Design review of a nanobody against a Sphingobacterium uracil-DNA glycosylase-like domain-containing protein

This site on the uracil-DNA glycosylase-like domain-containing protein from Sphingobacterium is mostly loop, mixing carboxylates and exposed backbone with scattered hydrophobic side chains. A binder covering it has to compensate for the water it strips from those polar groups.

Target sequence: MRKKSFLPLVNSTTEILILGSLPGDKSLAENEYYAHPQNRFWKVITNLFNAPEQTNYTEKIDLLLKNNIGLWDVCAEASRPGSMDLAIQNEVPNPIDELLQTFPTITQIIFNGQKAYSLYLKHFNKREDIMYRCLPSTSPANAKSNLENLIQHWRIIISD

Starting nanobody: QVQLVESGGGLVQPGGSLRLSCVASGFTISDSSTRYMGWFRQAPGKEREGLSRISIRDDGTTSYSDSVKGRFTISRDNAKNTVYLQMNSLKPEDTAVYYCARVAYDESRERLRRYWGQGTQVTVSS

In silico complex, binder last:
């Protein structure tokens, strides 16, 4: 079954673009980034920006955008039996180079997990004017990182 | 110390042109730590938005926001340590304070650091 990613969440002040590989099945079903209740992404974000952990998705998106952080995925579509990133096959990448041309404020790309990074390197060349970082995946499939560990590694998204 | 000083702003009629200059001091714009130079603007009551950038480490790759693409051109003159923004076909919506920016890697903090100029006012009005 072919699975399709969401539109990018970016604006004219976005400085950091966070890329996943392809949305999980729960996220696709809810039409929301990182919707799986055991994905720690939103817990990490609300902790880092000292925001109440609210269930309202619109407020979560506003929190990211006001802190100059955008979201997308490397894959525009792909085949994935199940929800595991390791199962991703026959991917078509999103037009990330075109996004970077349109949003000149983006200076960093942060990969949520190694699969997103590997897929990026497969389809795109790194730019010398972009800083690239791969952070531990917030997915529940990443059993090696607990919430406190993720918060520590993801702290680099906070502005100095 | 790093300083960026913008000049070239002022009052101009719709459809007119201005050329902004940003003179850098305390660093050379072509040095290895600088990732790009860019232009931003901020209208009253709005967030500072990015307009354009010129990559220092690549072949001078440029990027433009949709709001200015085709009307504005970023360029640099390394000998004068200066970055320019040529603004053509100006509209009242372009009225803002325009800021030059340098983005560079700070190895001691392992982070990008942004340096801002003081800004120069551009007013597009009949």
């Amino acid at each position: 079954m072919r699975k399709k990613s969401f539109l990018p969440l970016v604006n004219s002040t976005t400085e950091i673009l966070i890329l996943g590989s392809l949305p999980g099945d729960k996220s696709l079903a809810e039409n929301e980034y990182y919707a799986h209740p055991q994905n720690r992404f939103w817990k990490v974000i609300t902790n880092l920006f000292n925001a109440p952990e609210q269930t309202n998705y619109t407020e979560k998106i506003d929190l990211l955008l006001k802190n100059n952080i955008g979201l997308w995925d490397v894959c525009a579509e792909a085949s994935r039996p199940g929800s595991m990133d390791l199962a991703i096959q026959n991917e078509v990448p999103n037009p990330i180079d075109e996004l970077l041309q349109t949003f000149p404020t983006i200076t960093q790309i942060i990969f949520n997990g190694q699969k997103a990074y590997s897929l990026y390197l497969k389809h795109f060349n790194k730019r010398e004017d972009i800083m690239y970082r791969c952070l531990p995946s917030t997915s529940p499939a990443n059993a090696k990182s607990n919430l406190e560990n993720l918060i520590q590694h993801w702290r680099i998204i906070i502005s100095d | 110390q790093v300083q960026l000083v913008e000049s070239g702003g002022g009052l101009v009629q719709p459809g007119g042109s201005l050329r902004l200059s940003c003179v850098a001091s305390g660093f050379t714009i072509s040095d290895s730590s600088t990732r790009y130079m860019g232009w931003f603007r901020q209208a009253p009551g709005k967030e500072r938005e990015g307009l354009s950038r010129i990559s220092i480490r690549d072949d001078g790759t440029t990027s433009y926001s949709d709001s200015v693409k085709g009307r504005f051109t970023i360029s640099r003159d390394n000998a004068k340590n200066t970055v320019y923004l040529q603004m053509n076909s100006l509209k009242p919506e372009d009225t803002a304070v325009y800021y030059c920016a340098r983005v560079a890697y700070d190895e001691s903090r392992e982070r990008l650091r942004r340096y801002w100029g003081q800004g120069t006012q551009v007013t597009v009005s009949s």

All structures and outcomes here come from computational prediction, with nothing measured in a laboratory. Numbering is sequential along each chain and follows no antibody scheme. Every change is in the nanobody, and each mutant is compared with the parent sequence, the best design up to that point.

The first mutant combines p.Val103Leu and p.Arg114His in CDR3. Val103 grazes target Thr107, while Arg114 forms a salt bridge with target Glu15. Predicted affinity decreases, and the parent sequence stays. The model finds no reliable binding mode, but histidine, shorter and mostly neutral, is plausibly a poor partner for glutamate.

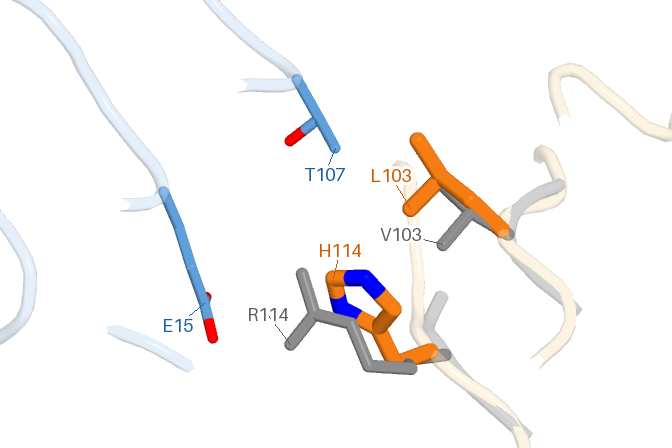
Changes p.Arg114His and p.Val103Leu overlaid on the parent pose near target Glu15 and Thr107, with old side chains gray, new ones orange and target residues blue. Only one of the repeated predictions is pictured each time, with dashes for its possible hydrogen bonds; the text follows the consensus of the predictions, so the two can differ.

Also in CDR3, p.Arg111Glu is paired with p.Arg114Lys at the Glu15 contact. Arg111 forms a salt bridge with target Asp160 and hydrogen-bonds to the backbone of target Ile156 and Ile158. By the model, this mutant is far less likely to bind, and it is dropped. Its placement is uncertain, though glutamate cannot donate those hydrogen bonds and would probably repel Asp160.

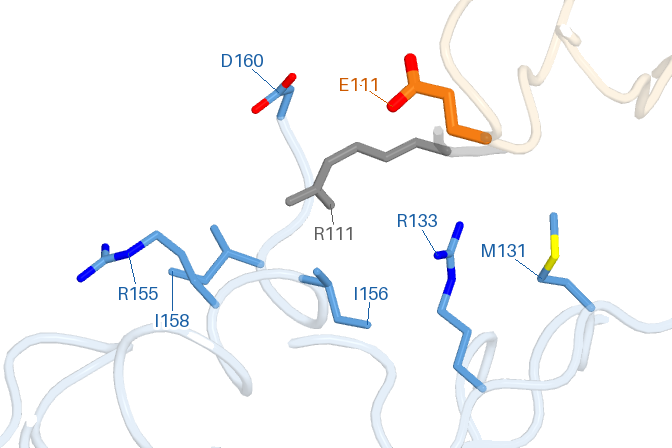
Change p.Arg111Glu beside target Ile156, Ile158 and Asp160.

Next, p.Arg114Lys accompanies p.Tyr36Pro in CDR1 and p.Arg53Thr in CDR2. Tyr36 rests against target Thr107. Arg53 pairs with target Asp129 and hydrogen-bonds to the backbone of target Pro104 and Ile106. The combination is predicted to be severely damaging and is set aside without a dependable structure. Threonine likely cannot span arginine's partners, and proline may distort the nanobody's backbone.

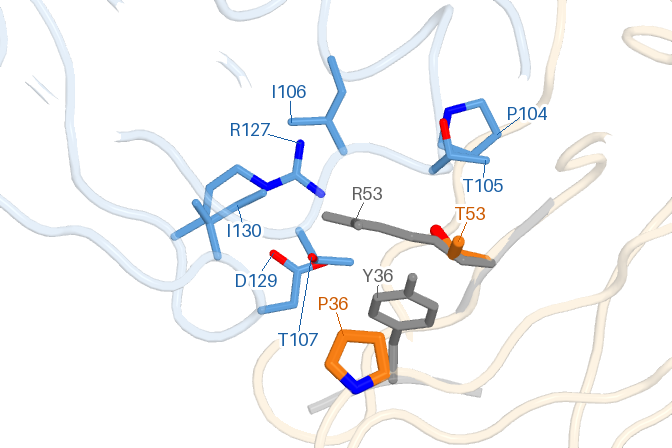
Changes p.Arg53Thr and p.Tyr36Pro overlaid on the parent pose near target Pro104, Ile106, Thr107 and Asp129.

Another mutant carries p.Ser33Asp and p.Arg35Tyr in CDR1 with p.Glu110Gly in CDR3. Ser33 has no stable target contact, Arg35 skims the target from Glu128 to Met131, and Glu110 hydrogen-bonds through its backbone to target Arg133. Predicted affinity increases greatly, and all three changes enter the parent sequence.

Tyr35 now lies against target Asp129, Ile130 and Met131, Gly110 keeps the backbone bond, and Asp33 remains unengaged. Nanobody Arg57 also gains a hydrogen bond to the backbone of target Glu128. The aromatic ring may cover this stretch better than flexible arginine, although its contribution is not isolated.

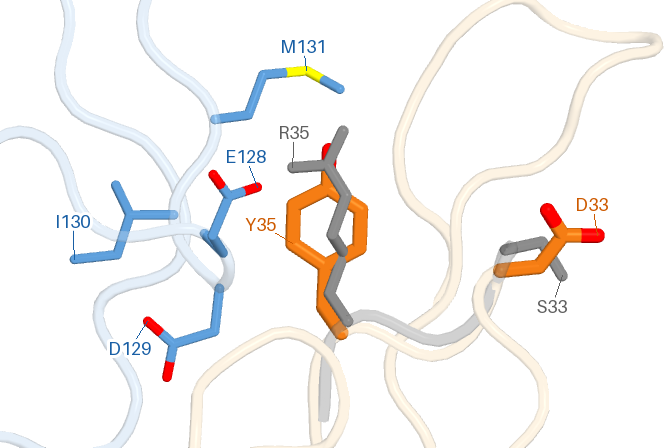
Changes p.Arg35Tyr and p.Ser33Asp with target Glu128, Asp129, Ile130 and Met131.

In CDR2, p.Ser55Val and p.Arg57Ala are tried with the CDR3 change p.Tyr105Ile. Ser55 hydrogen-bonds to target Asp129, Arg57 forms a salt bridge with target Glu128, and Tyr105 leans on target Met131. The modelled interface deteriorates sharply, so the parent sequence stands. No convincing complex emerges, perhaps because valine and alanine deprive the acidic loop of polar partners.

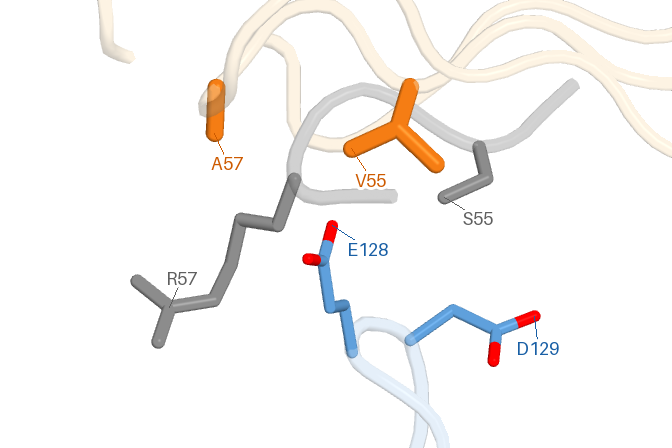
Changes p.Arg57Ala and p.Ser55Val beside target Glu128 and Asp129.

The CDR2 change p.Thr62Ser comes with p.Leu112Arg and p.Arg114Ala in CDR3. Thr62 brushes target Gln101, Leu112 sits against target Thr107 and Met131, and Arg114 reaches target Glu15 and the Thr105 backbone. This mutant is expected to be a much weaker binder and is discarded. Its geometry is unresolved, but putting a charge into a packing position and removing a salt bridge could both be costly.

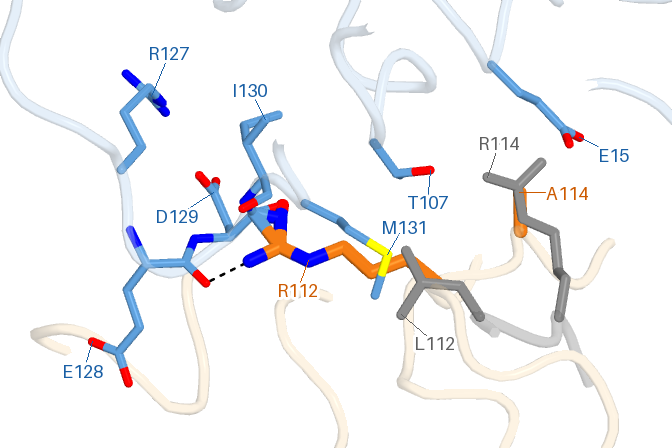
Changes p.Leu112Arg and p.Arg114Ala near target Glu15, Thr107 and Met131.

The changes p.Arg53Ser, p.Ser55Pro and p.Gly110Lys replace the CDR2 partners of target Asp129 and the glycine bonded to target Arg133. Predicted affinity decreases steeply, and none is kept. The model cannot place the mutant reliably. Serine probably falls short of arginine's partners, while proline offers no hydroxyl to Asp129.

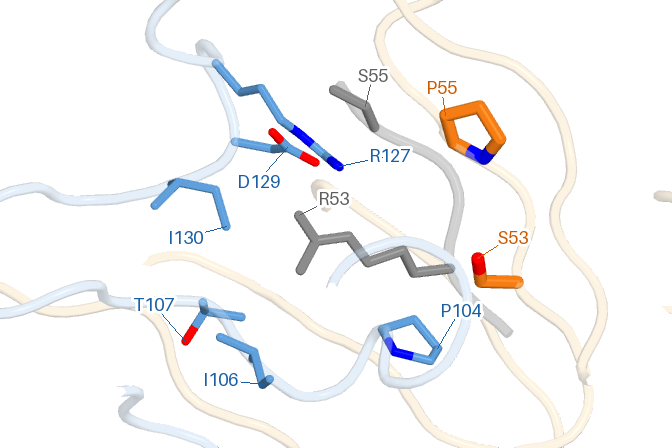
Changes p.Arg53Ser and p.Ser55Pro near target Pro104, Ile106 and Asp129.

A further mutant joins p.Asp59Pro in CDR2 to p.Arg114Lys. Asp59 makes no lasting target contact, whereas Arg114 engages target Glu15 and Thr105. The pair is predicted to be advantageous and is carried forward.

Lys114 retains the Glu15 salt bridge but loses arginine's packing there and its bond to Thr105. Nanobody Arg109 gains packing against target Asp160. Pro59 has no steady partner, so the contacts do not clearly explain the gain. Proline might stiffen CDR2, or removing a negative charge might help near the acidic loop. The result suggests that the earlier Lys114 mutants suffer from their accompanying changes.

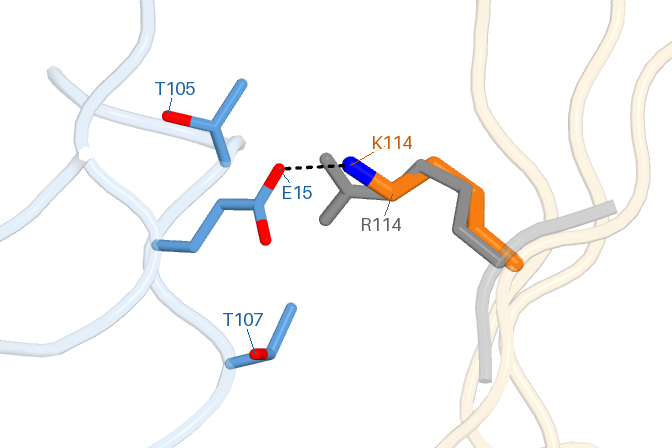
Change p.Arg114Lys with target Glu15, Thr105 and Thr107.

On this parent sequence come p.Tyr35Arg and p.Tyr36Ser, plus p.Arg109Gly in CDR3. The tyrosines cover target Asp129 to Met131 and Thr107 respectively, and Arg109 pairs with target Asp160. The set is predicted to be tolerated, with essentially no difference, and is not adopted.

Arg35 and Ser36 make only glancing contact, and Gly109 has no steady partner. Nanobody Ser55 and Arg57 lose their polar bonds to the acidic loop. Nanobody Arg53 and Val103 now press against target Thr107, which may compensate, though the contacts alone would suggest a loss.

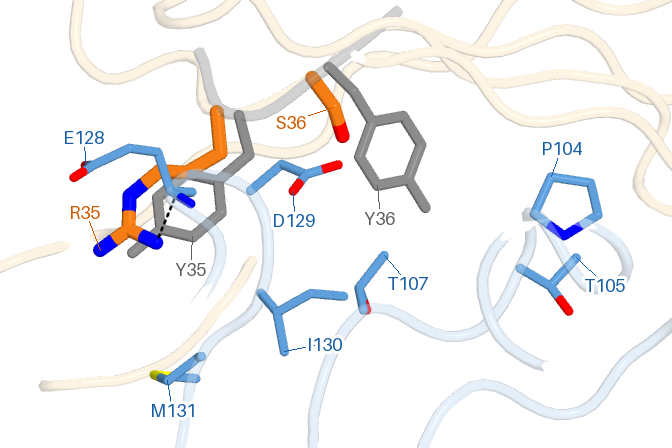
Changes p.Tyr35Arg and p.Tyr36Ser near target Thr107, Asp129, Ile130 and Met131.

The changes p.Asp33Ser, p.Tyr35Arg and p.Lys114Arg restore starting residues. Asp33 is unengaged, Tyr35 covers target Asp129 to Met131, and Lys114 pairs with target Glu15. A much weaker binder is expected, and the parent sequence is retained.

Arg114 recovers its earlier contacts, but Arg35 only skims the loop. Nanobody Arg53, Ser55 and Arg57 lose hydrogen bonds to target Asp129 or Glu128. Both mutants restoring Arg35 lose bonds here, so tyrosine may support the CDR2 network, although the overall cost evidently depends on the accompanying changes.

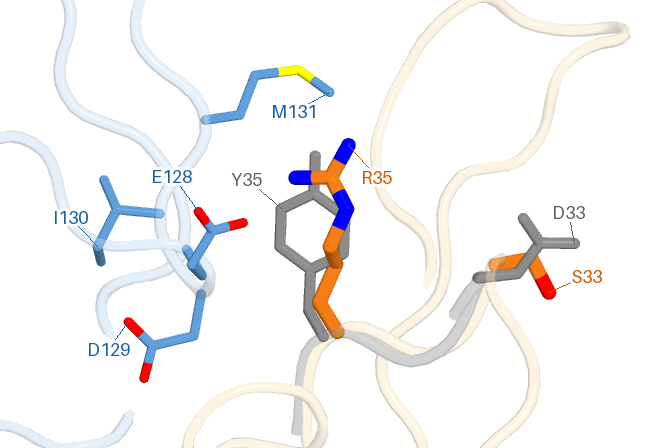
Changes p.Tyr35Arg and p.Asp33Ser with target Glu128, Asp129, Ile130 and Met131.

With p.Tyr35Val, p.Ser55Ile and p.Arg109Leu, aliphatic groups replace the ring over target Asp129 to Met131, the hydroxyl bonded to target Asp129 and the charge facing target Asp160. The modelled interface deteriorates badly, and the mutant is dropped. No trustworthy arrangement is found. Isoleucine may crowd Asp129 while leaving its carboxylate unsatisfied.

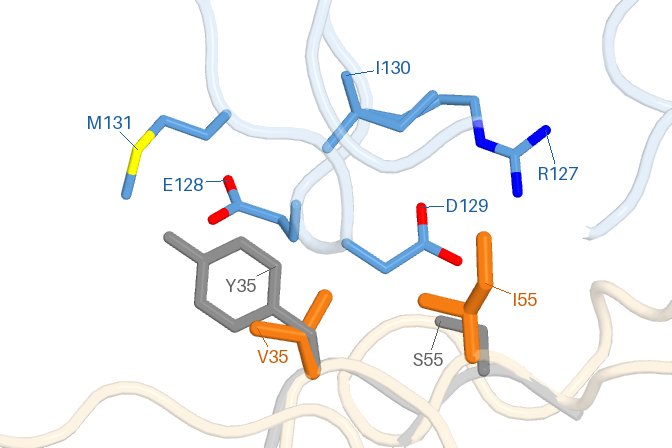
Changes p.Tyr35Val and p.Ser55Ile overlaid on the parent pose near target Asp129, Ile130 and Met131.

Those same partners of target Asp129 are altered by p.Tyr35Met and p.Ser55Asn, alongside p.Asp58Thr in CDR2. Asp58 touches target Glu128 and lies near the like charge of Asp129. The model makes this mutant far less likely to bind, and it is not kept. With its position uncertain, the cause is unclear. Any relief of repulsion seems outweighed, perhaps because even polar asparagine fits poorly in serine's space.

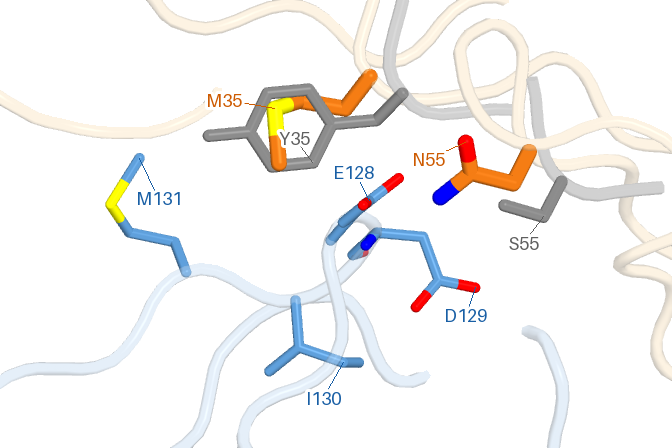
Changes p.Tyr35Met and p.Ser55Asn beside target Glu128, Asp129, Ile130 and Met131.

Another combination is p.Arg57Gly, p.Asp58Arg and p.Arg111Tyr. Arg57 and Asp58 contact target Glu128, while Arg111 engages target Ile156, Ile158 and Asp160. There is a large decrease in predicted affinity, leaving the parent sequence in place. No clear binding mode remains. Both original arginines form salt bridges, and a new one at position 58 apparently cannot make up for their removal.

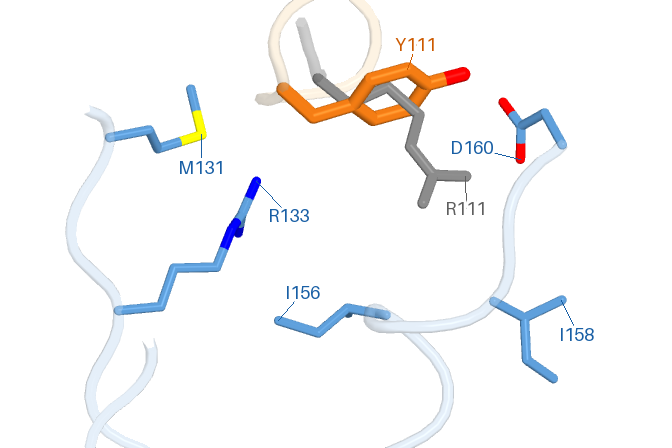
Change p.Arg111Tyr overlaid on the parent pose near target Ile156, Ile158 and Asp160.

The pair p.Arg53Asn and p.Leu112Phe alters the arginine linking target Pro104, Ile106 and Asp129, and the leucine against target Thr107 and Met131. It is predicted to be highly damaging and is discarded. The complex is poorly defined, but asparagine lacks arginine's reach and charge, and phenylalanine may be too bulky.

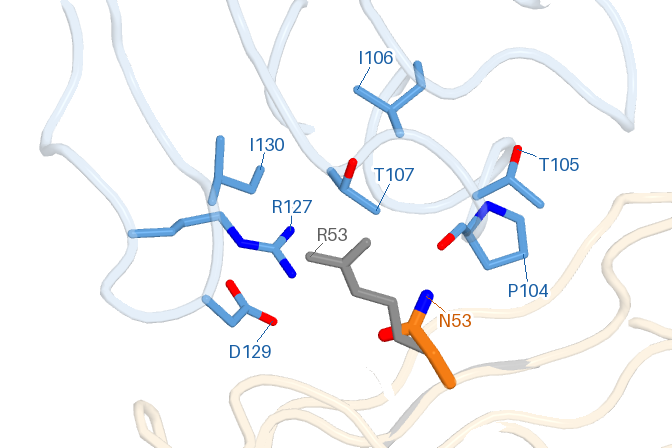
Change p.Arg53Asn overlaid on the parent pose near target Pro104, Ile106 and Asp129.

In a mutant with p.Arg53Tyr and p.Tyr105Ile, that same arginine is replaced together with the CDR3 ring on target Met131. It is expected to be a far weaker binder and is not adopted. The model settles on no dependable orientation. Tyrosine has length, but probably cannot reproduce the charged, multidirectional bonding of a guanidinium group.

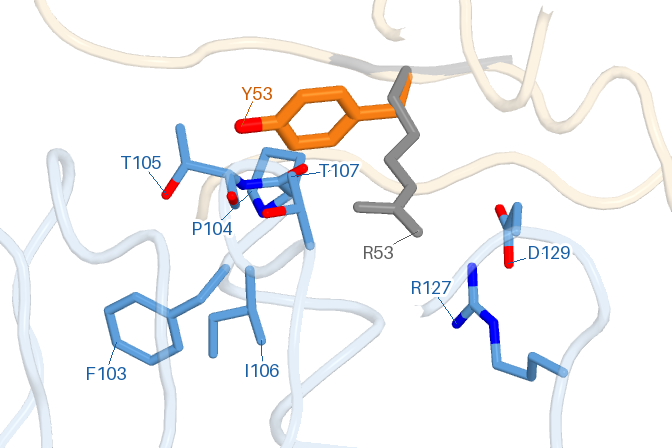
Change p.Arg53Tyr overlaid on the parent pose near target Pro104, Ile106 and Asp129.

The best design overall carries p.Ser33Asp, p.Arg35Tyr, p.Asp59Pro, p.Glu110Gly and p.Arg114Lys. Its interface is confidently modelled, and its predicted affinity is far above that of the starting nanobody.

Final sequence: QVQLVESGGGLVQPGGSLRLSCVASGFTISDSDTYYMGWFRQAPGKEREGLSRISIRDPGTTSYSDSVKGRFTISRDNAKNTVYLQMNSLKPEDTAVYYCARVAYDESRGRLRKYWGQGTQVTVSS

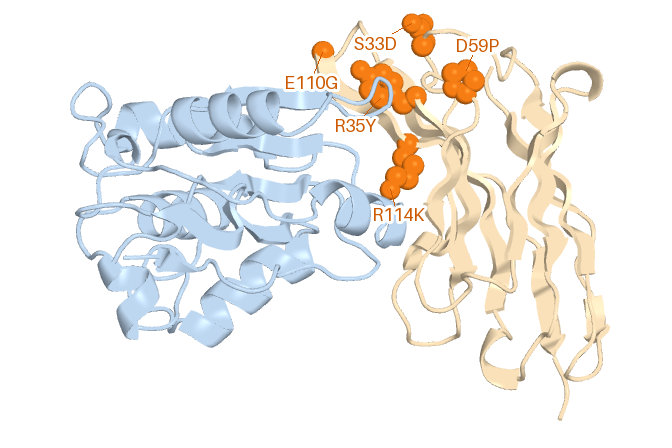
The whole final complex, with the target pale blue, the nanobody pale orange and side chains that differ from the start as orange spheres.

The predictions favor a binder that meets this target's carboxylates with positive side chains: Arg53 for Asp129, Arg57 for Glu128, Arg111 for Asp160 and Lys114 for Glu15. These arginines also hydrogen-bond to exposed target backbone. The favored nanobody keeps a small hydroxyl at position 55, Tyr35 over target Asp129 to Met131, and Tyr105 and Leu112 against target Met131. Asp33, Pro59 and Gly110 belong to the favored combinations without an evident side-chain contact, while Tyr36 and Arg109 appear replaceable in at least one setting.

The predictions argue against removing or reversing the charges at binder positions 53, 57, 111 and 114, enlarging Ser55, or putting charge or extra bulk at position 112. Because every mutant combines changes, each preference for a single position remains an inference.